The starting design is an antibody Fv, modelled against an isomerase from Streptomyces termitum (the target sequence may be a single domain). All structures and outcomes here are computed predictions, and real binding may differ.

Target: MPQIAVDHSAPLDRRGFALALHALLAEATGVPAAACTTRFRRVEEAFTGTGTAERAVAHVDIVLRYGRHDDAKRRISKAVLALLRGHLAPPGDARLSVEIRDFENSYVEG

Starting design: VH: QVQLQQSGAELMKPGASVKISCKATGYISPLNFIEWVKQRPGHGLEWIGEIDLDDLYINYNEKFKGKATFTADTSSNTAYMQLSSLTSEDSAVYYCARIALLKIEPGSYWGQGTSVTVSS VL: DIKMTQSPSSMYASLGERVTITCKASQDISGWLSWFQQKPGKSPKTLIYRASNLADGVPSRFSGSGSGQDYSLTISSLEYEDMGIYYCLQTDGLPWTFGSGTKLEIK

A model of the two together, with the target as the first chain:
């Protein structure tokens, strides 16, 4: 059920990150890792701030069932951020971000 | 070695304020929270609140708002808790701790405790 | 606040005996429960996190179980060093709340 999208221009160990992420989310939420879906989308071009040099980016958007406090989601997001940083391949200075949102009532699966 | 080193015991008068320090050394943690815990004889353990040393985000237990104030010195990785308007009910041992909730976190560690005694 | 009802409040047990301590939460805490041991004059030590995960350096005779509102800590074969006070802590909701403690004494 957890739906994850990763937008990135930073080089990333995609398979390693997805497997580790699904395990972390299973630990943090109790949902089986097999219920997680991660999609990767390569960002062709990213512009950050007012800098004159392109900085690599990676953003992880996680959607879960509702019912968690914002503080719990914040702790999970910080853990995912650290995991993301550890899966940069090669390691580097990238602009990383993570957000956890709740599913809307309209969400359905096939 | 991972350590949470707290400041020493305090003997205080009613109405005063006291500031307890907790210096964290030895680990880089993806979750850099310091928890503050109160222990009085016969009352067990009470969570006072927490501070994230990475961005100074704070959660107080509502029961301790106005009594406890958290600050930090991020350059020295040191958390502080100030207790104001001390009464005999504030006499306790106070702990700082890192309480790991997930496998990605380094292990859990507790400071040695700081005894605060408020005399009449 | 989530109330944690810990039982028993105290107990005596013999060396080698299987010991079980329980905590009941006032609502479902989804496995967000830790167990701590405190020996006289010492700081608490974490035994279990997330209901069933053994903390590093903790002997394998300790185990945790439970889900929903009901959680248990088990010592499979009691040893001299296990004497002390045991606390549970729920970390599902703010404020975090401890159980009242279980004093474990050896006969």
């Amino acid at each position: 059920m957890p739906q994850i999208a990763v937008d990135h221009s930073a080089p990333l160990d995609r398979r390693g990150f997805a497997l580790a992420l699904h395990a972390l989310l299973a630990e943090a939420t109790g949902v089986p890792a097999a219920a997680c879906t991660t999609r990767f989308r390569r960002v062709e071009e990213a512009f950050t701030g007012t800098g004159t040099a392109e900085r690599a980016v990676a953003h992880v958007d996680i959607v879960l069932r509702y019912g968690r406090h914002d503080d719990a989601k914040r702790r999970i997001s910080k853990a995912v951020l650290a995991l993301l940083r550890g899966h940069l391949a090669p390691p580097g200075d990238a602009r990383l971000s993570v957000e956890i949102r709740d599913f809307e009532n309209s969400y359905v699966e096939g | 070695q991972v350590q949470l080193q707290q400041s020493g015991a305090e003997l205080m008068k009613p109405g005063a304020s006291v500031k307890i320090s907790c210096k964290a050394t030895g680990y880089i943690s993806p979750l850099n929270f310091i928890e503050w815990v109160k222990q009085r004889p016969g009352h067990g353990l009470e969570w006072i609140g927490e501070i994230d040393l990475d961005d100074l985000y704070i959660n107080y237990n509502e029961k301790f708002k106005g009594k406890a104030t958290f600050t930090a010195d991020t350059s020295s990785n040191t958390a502080y808790m100030q207790l104001s308007s001390l009464t005999s009910e504030d006499s306790a041992v106070y702990y700082c701790a890192r309480i790991a909730l997930l496998k990605i976190e380094p292990g859990s560690y507790w400071g040695q405790g700081t005894s605060v005694t408020v005399s009449s | 606040d989530i109330k944690m009802t810990q039982s028993p409040s105290s107990m005596y047990a013999s060396l080698g005996e299987r010991v079980t301590i329980t905590c009941k939460a006032s609502q479902d805490i989804s496995g967000w429960l830790s167990w701590f041991q405190q020996k006289p004059g010492k700081s608490p030590k974490t035994l279990i996190y997330r209901a069933s995960n053994l903390a590093d350096g903790v002997p394998s005779r300790f185990s945790g179980s439970g889900s929903g509102q009901d959680y248990s800590l088990t010592i499979s074969s009691l040893e001299y060093e296990d004497m002390g006070i045991y606390y549970c802590l729920q970390t599902d909701g703010l404020p975090w709340t401890f159980g009242s403690g279980t004093k474990l004494e050896i006969k």

Numbering is sequential along each chain, not by an antibody scheme. Binder residues are marked heavy or light, and all others belong to the target.

The Fv sits on a largely helical, basic surface. Heavy Glu35 and Glu50 form salt bridges with Arg75, while heavy Asp52, Asp54 and Asp55 pair with Arg74 and Lys78. Heavy Tyr57 and Asn59 hydrogen-bond to Asp71. CDR-H3 lies across Glu27, Ala28, Arg75 and Leu83, with the light chain alongside. This design is the first lead, and each mutant is made from and compared with the current lead.

## Mutant 1

Changing heavy Leu31 to Glu, Asp54 to Asn and Tyr57 to Thr, with light Leu94 to Glu, decreases predicted affinity. Heavy positions 31 and 54 lose hold of Lys78, and the short threonine gives up the hydrogen bond to Asp71. Light Glu94 makes a backbone hydrogen bond with Asp71 but brings two negative charges together. Any of these could contribute, and none is kept.

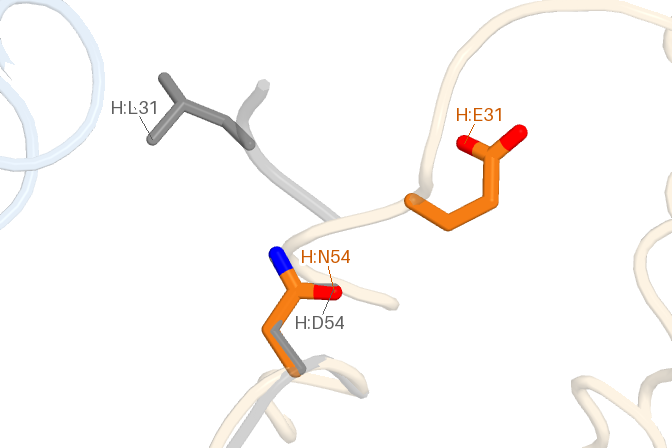
Heavy Leu31 to Glu and Asp54 to Asn, with the old binder overlaid on the new pose, old side chains gray and new ones orange; target residues, blue elsewhere, are too distant to draw. The close-ups each come from a single predicted structure, whose polar contacts are dashed; some don't hold up in repeat predictions, and the text doesn't count them.

## Mutant 2

With heavy Leu31 to Trp and light Arg50 to Asn, modelled binding is essentially unaffected. The tryptophan in CDR-H1 rests on Ala82 instead of Lys78. The asparagine in CDR-L2 preserves the hydrogen bond to the Glu27 backbone and adds another to that residue. The contacts seem an even trade, and the lead stands.

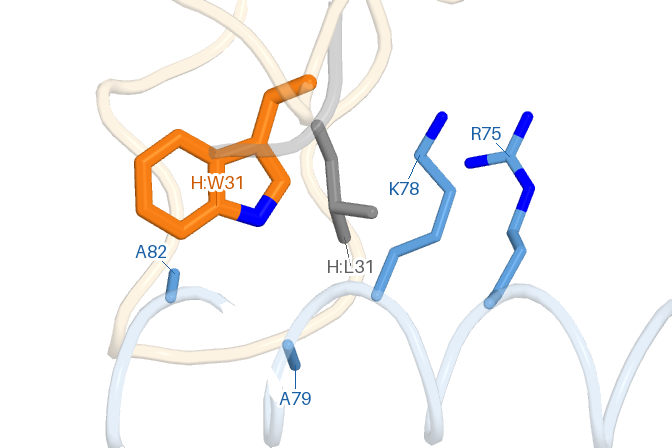
Heavy Leu31 to Trp beside Lys78, Ala79 and Ala82.

## Mutant 3

Heavy Leu102 to Tyr is expected to leave binding about as it is. This CDR-H3 residue still covers Glu27 and Ala28, and its ring now reaches Leu24 and Ala79. There appears to be room for an aromatic group, but the wider contact brings no clear gain and is not adopted.

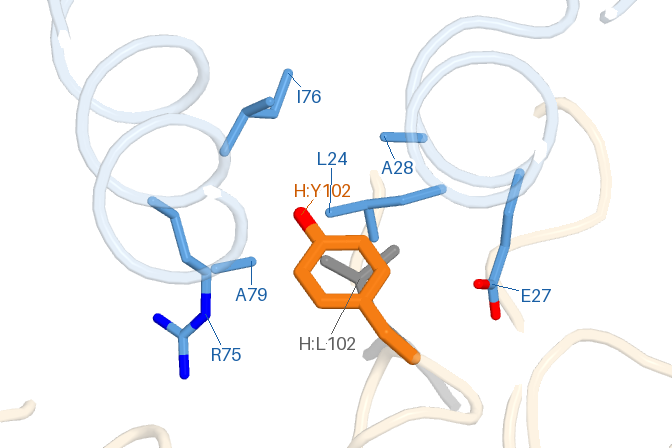
Heavy Leu102 to Tyr among Leu24, Glu27, Ala28 and Ala79.

## Mutant 4

The binder bearing heavy Leu31 to Ile, Phe33 to Ser, Asp55 to Asn and Tyr57 to Leu is predicted to bind less well than the current lead. The isoleucine maintains packing on Lys78, but the serine removes a ring that lay against Arg75, and heavy Glu35 loses its bridge to that arginine. The other two mutations forfeit a salt bridge with Arg74 and a hydrogen bond to Asp71. A looser grip on both arginines plausibly explains the decline.

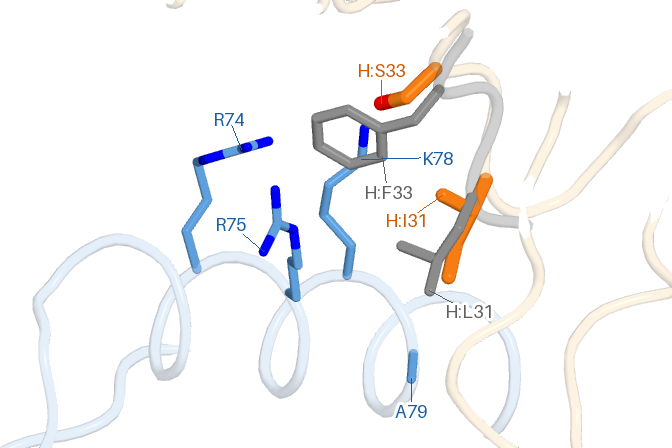
Heavy Leu31 to Ile and Phe33 to Ser near Arg74, Arg75, Lys78 and Ala79.

## Mutant 5

Changing heavy Asn59 to Met and light Asp92 to Lys makes little difference to predicted affinity. Asp71 loses its hydrogen bonds from heavy positions 57 and 59, while the lysine settles against His69 and heavy Asp55 gains a bridge to Lys78. The bonds to Asp71 seem dispensable here, perhaps because the new contacts compensate. The lead is unchanged.

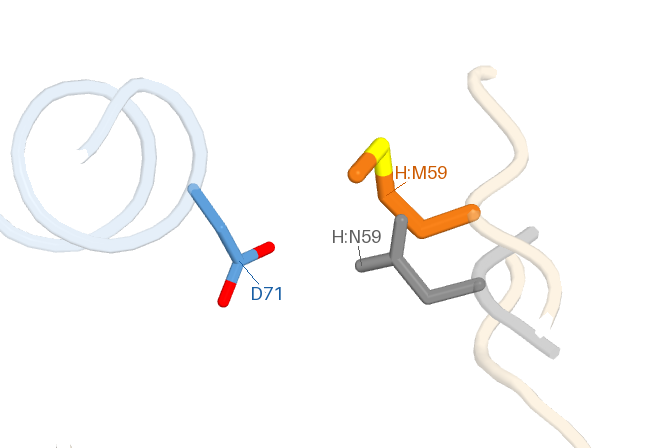
Heavy Asn59 to Met beside Asp71.

## Mutant 6

With heavy Glu50 to Asp, Asp52 to Leu and Leu101 to Phe, plus light Gly93 to Arg, modelled binding is worse. Heavy Asp50 still pairs with Arg75, the phenylalanine extends to Ala28, and the new arginine meets His69. The leucine, however, offers only packing where an aspartate bridged Arg74 and Lys78. The pose shifts and heavy Asp54 and Asp55 lose their bridges too, a loss the added packing apparently cannot offset.

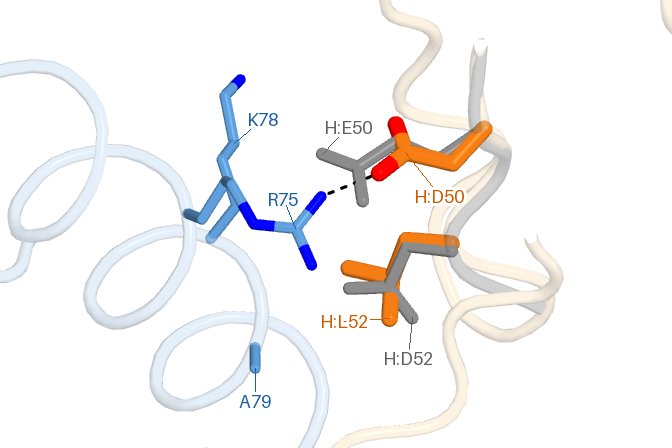
Heavy Asp52 to Leu and Glu50 to Asp near Arg75, Lys78 and Ala79, with the old binder overlaid on the new pose.

## Mutant 7

Heavy Asp52 to Trp, Asp55 to Glu and Asn59 to Thr, with light Leu94 to Gly, are expected to leave binding much the same. The tryptophan replaces two salt bridges with packing on Arg75 and Lys78, whose long cationic side chains suit an aromatic face. The glutamate pairs with Lys78 rather than Arg74, while the threonine and glycine scarcely reach Asp71. Heavy position 52 can thus do without its charge in this combination, which is not carried forward.

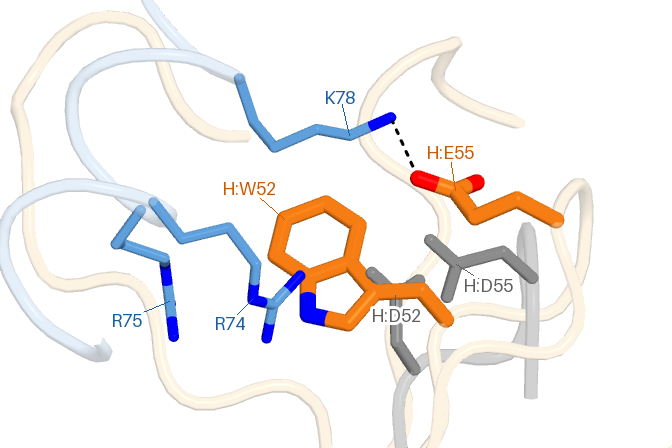
Heavy Asp52 to Trp and Asp55 to Glu facing Arg74, Arg75 and Lys78.

## Mutant 8

The binder bearing heavy Pro30 to Arg, Glu50 to Gly, Asp54 to Asn and Asp55 to Lys is predicted to bind far worse than the current lead. No reliable pose emerges, so its contacts cannot be read. Three acids that paired with Arg74, Arg75 and Lys78 are gone and two positive charges are added, making electrostatic mismatch the likely cause.

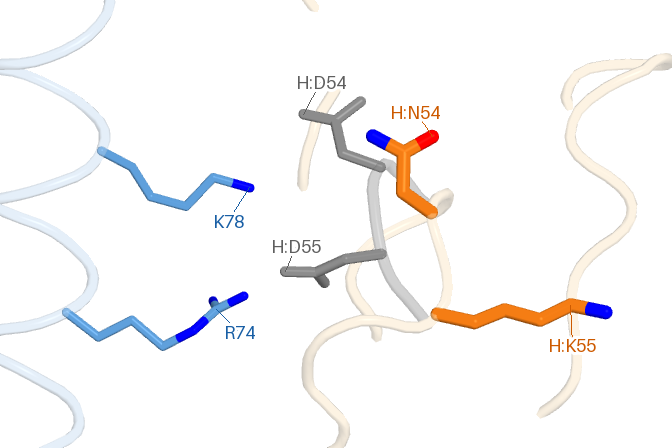
Heavy Asp54 to Asn and Asp55 to Lys near Arg74 and Lys78, with the mutant placed on the earlier design's pose.

## Mutant 9

Changing heavy Leu101 to Glu does not appreciably alter predicted affinity. The leucine packed on Arg75, whereas the glutamate only grazes Arg75 and Glu27 and forms no salt bridge. Elsewhere, light Trp32 and Asp92 engage Arg68, possibly making up the difference. The lead stays in place.

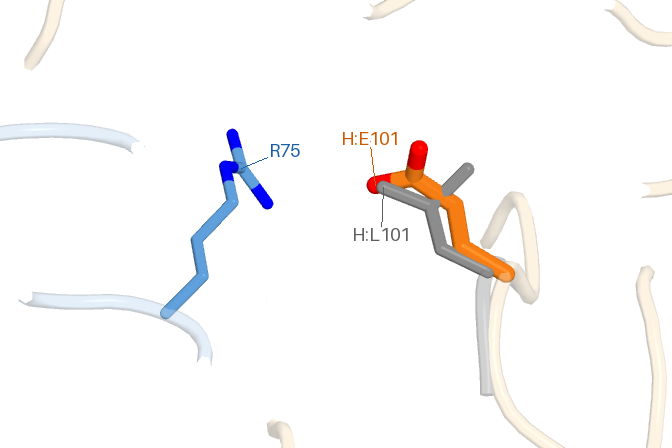
Heavy Leu101 to Glu beside Arg75.

## Mutant 10

With heavy Tyr57 to His and light Gly93 to Asp, modelled binding is better. Like the tyrosine, the histidine hydrogen-bonds to Asp71 and lies against Arg74. The aspartate gives CDR-L3 a hydrogen bond and packing with His69, which glycine hardly approached, and light Trp32 gains contact with Arg68. Firmer attachment to this target loop is a plausible cause, although the two mutations are not separated. Both pass into the new lead.

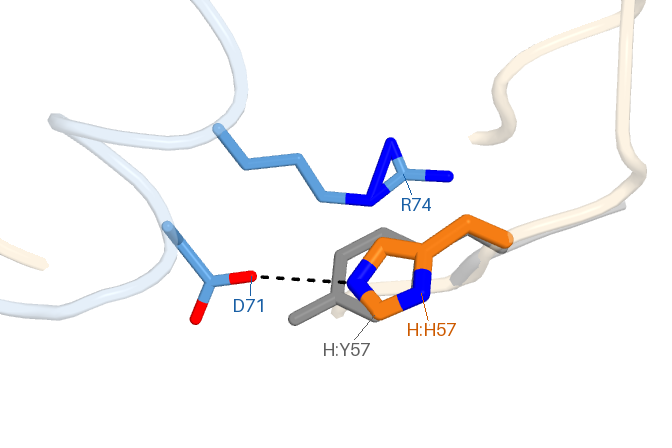
Heavy Tyr57 to His beside Asp71 and Arg74.

## Mutant 11

Heavy Pro30 to Asp, His57 to Tyr and Lys103 to Trp, with light Asp92 to Asn, are expected to leave binding roughly level. Heavy Asp30 reaches Arg85 with a salt bridge, the tryptophan adds a hydrogen bond to Glu27, and the tyrosine keeps the histidine's contacts. Against this, light position 92 loses its bridge to Arg68 and backbone bond to His69, and heavy Asn59 releases Asp71. Gains and losses may cancel, and the set is not kept.

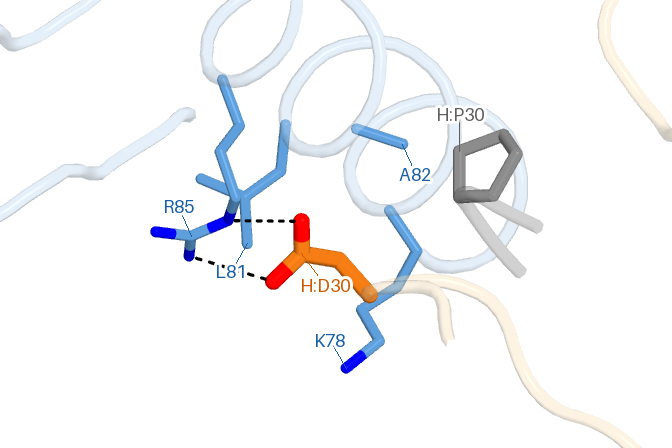
Heavy Pro30 to Asp near Lys78, Leu81, Ala82 and Arg85, with the old binder overlaid on the new pose.

## Mutant 12

The binder bearing heavy Asp52 to Thr, Asp55 to Gln and His57 to Glu, with light Arg50 to His, is predicted to bind much less well than the current lead. The glutamate takes over salt bridges to Arg74 and Lys78 from the two lost aspartates. However, both heavy-chain hydrogen bonds to Asp71 vanish, light Asp93 sits close to that like charge, and light position 50 no longer bonds to Glu27. One relocated acid seems unable to cover so many losses.

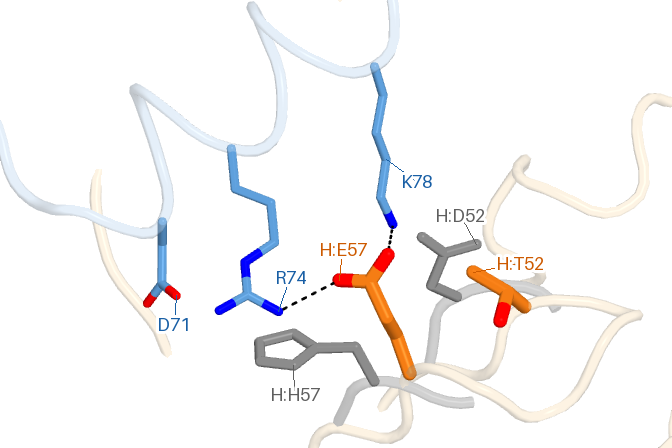
Heavy His57 to Glu and Asp52 to Thr near Asp71, Arg74 and Lys78.

## Mutant 13

Changing heavy Asp54 to Asn and Leu102 to Ser, with light Arg50 to Ala and Asp92 to Asn, lowers predicted affinity. The asparagines give up salt bridges to Lys78 and Arg68. The small serine and alanine both lose Glu27, as does the backbone of heavy Lys103. Heavy Ile104 moves from Leu83 toward Glu27 and Ala28, but the damage is probably too widespread for that to help.

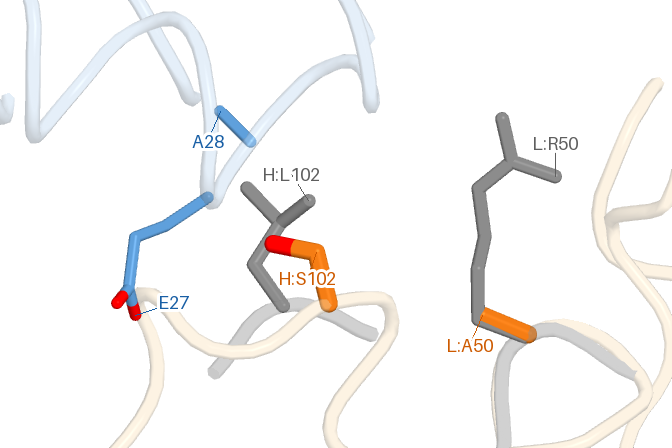
Heavy Leu102 to Ser and light Arg50 to Ala near Glu27 and Ala28, with the old binder overlaid on the new pose.

## Mutant 14

With heavy Ile104 to Val, modelled binding is about the same. The shorter side chain packs on Leu24 instead of Leu83, exchanging one hydrophobic partner for another. Either branched residue seems to suit this patch, and the lead retains isoleucine.

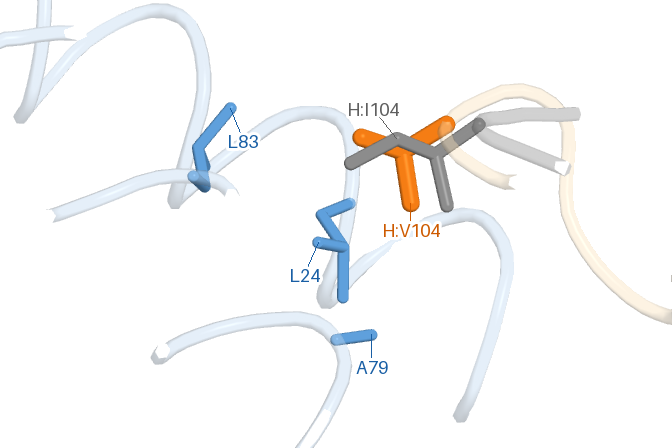
Heavy Ile104 to Val among Leu24, Ala79 and Leu83.

## Mutant 15

Heavy Pro30 to Asp is expected to improve binding. Proline merely rested on Ala82, whereas aspartate packs against Arg85 and forms a salt bridge with it. Heavy Asp55 also picks up Lys78, though heavy His57 loses its bond to Asp71. The new charge pair is the likeliest source of the gain, which the accompanying mutations may have masked in mutant 11. This mutant becomes the current lead.

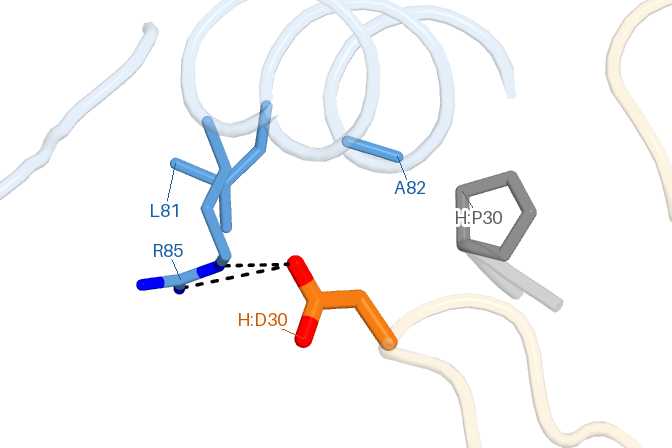
Heavy Pro30 to Asp near Leu81, Ala82 and Arg85, with the old binder overlaid on the new pose.

## Mutant 16

The binder bearing heavy Asp30 to Glu and light Tyr49 to Pro is predicted to bind about as well as the current lead. The longer acid keeps the Arg85 bridge and also touches Ala82. The framework tyrosine had only brushed Glu27, and with proline in its place, light Arg50 forms a salt bridge there. Charge appears to matter more than length at heavy position 30, and neither mutation is adopted.

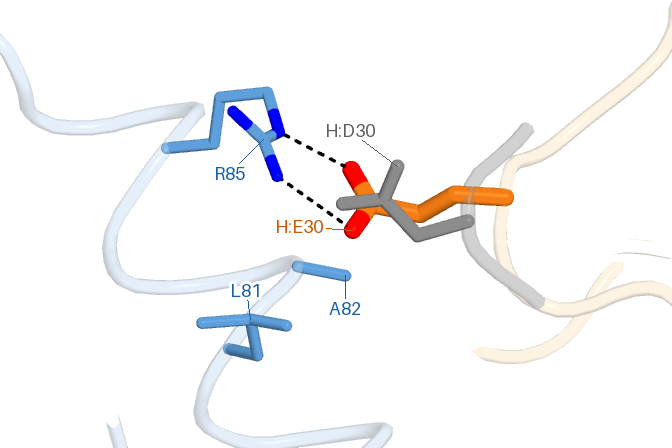
Heavy Asp30 to Glu near Leu81, Ala82 and Arg85.

## Mutant 17

Changing heavy Leu31 to Val and Leu101 to Asp sharply decreases predicted affinity. The valine keeps Lys78 and Ala79 but falls short of Ala82, and the aspartate loses the packing on Arg75. An unpaired acid near Glu27 could be costly, yet glutamate was tolerated at this position in mutant 9. These modest contact changes do not explain so large a drop.

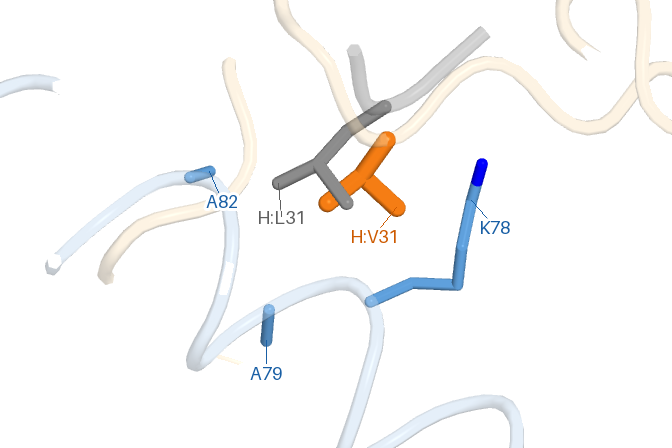
Heavy Leu31 to Val beside Lys78, Ala79 and Ala82.

## Mutant 18

With heavy Ser29 to Glu and Leu56 to Gly, plus light Ala55 to Ile and Asp92 to Trp, modelled binding is better. The glutamate turns a noncontacting position into a second partner for Arg85. Light Asp92 has little contact in the current lead, whereas the tryptophan lies against Arg68 and makes backbone hydrogen bonds with Arg68 and His69. The glycine and isoleucine, like their predecessors, have no stable target contact. Elsewhere, heavy His57 regains Asp71 and light Arg50 bridges to Glu27, while heavy Asp54 releases Lys78. The new contacts at Arg85 and Arg68 plausibly help, but no mutation is isolated, and all four are kept.

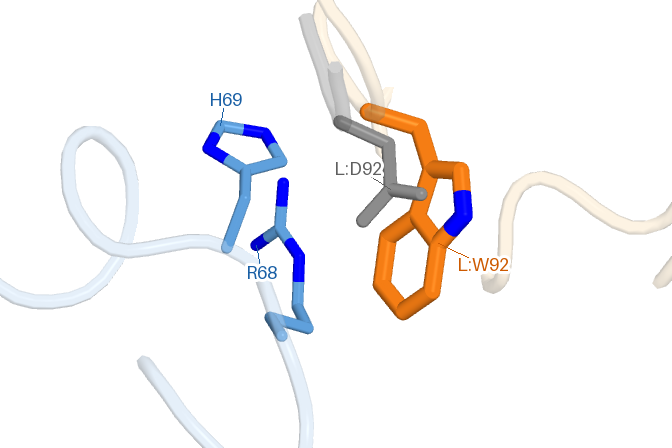
Light Asp92 to Trp against Arg68 and His69.

## What the target asks of a binder

Mutant 18 is the best design overall, with a confidently modelled interface and much better predicted binding than the start. It carries heavy Glu29, Asp30, Gly56 and His57, and light Ile55, Trp92 and Asp93.

Final design: VH: QVQLQQSGAELMKPGASVKISCKATGYIEDLNFIEWVKQRPGHGLEWIGEIDLDDGHINYNEKFKGKATFTADTSSNTAYMQLSSLTSEDSAVYYCARIALLKIEPGSYWGQGTSVTVSS VL: DIKMTQSPSSMYASLGERVTITCKASQDISGWLSWFQQKPGKSPKTLIYRASNLIDGVPSRFSGSGSGQDYSLTISSLEYEDMGIYYCLQTWDLPWTFGSGTKLEIK

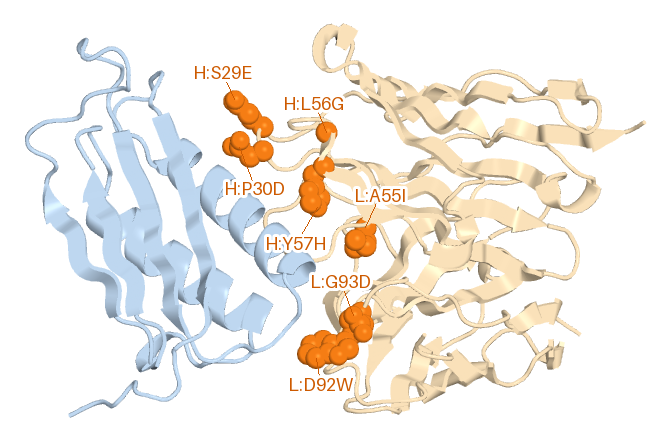
The whole final complex, with the target pale blue, the binder pale orange and side chains that differ from the start as orange spheres.

The predictions favor an acidic heavy chain facing the target's basic residues. Heavy Glu35, Glu50 and Glu105 pair with Arg75, heavy Asp52 and Asp55 with Arg74 and Lys78, and heavy Glu29 and Asp30 with Arg85. The acid at heavy position 30 is the only gain shown by a single mutation.

Around these charges, the models favor keeping hydrophobic side chains at heavy positions 31, 33, 101, 102 and 104, though added bulk at 102 earns nothing. Asp71 suits hydrogen-bond donors at heavy 57 and 59, and Glu27 a donor such as arginine at light 50. The loop bearing Arg68 and His69 is well matched by an aromatic residue at light 92 and a hydrogen-bond acceptor at light 93.

The predictions argue against stripping several acids from CDR-H2, adding positive charge opposite the basic surface, or crowding Asp71 with acids. They also disfavor shrinking several packing residues together, especially the pairing of valine at heavy 31 with aspartate at heavy 101. These cautions come from combined mutations, so they apply more securely to the patterns than to any one residue.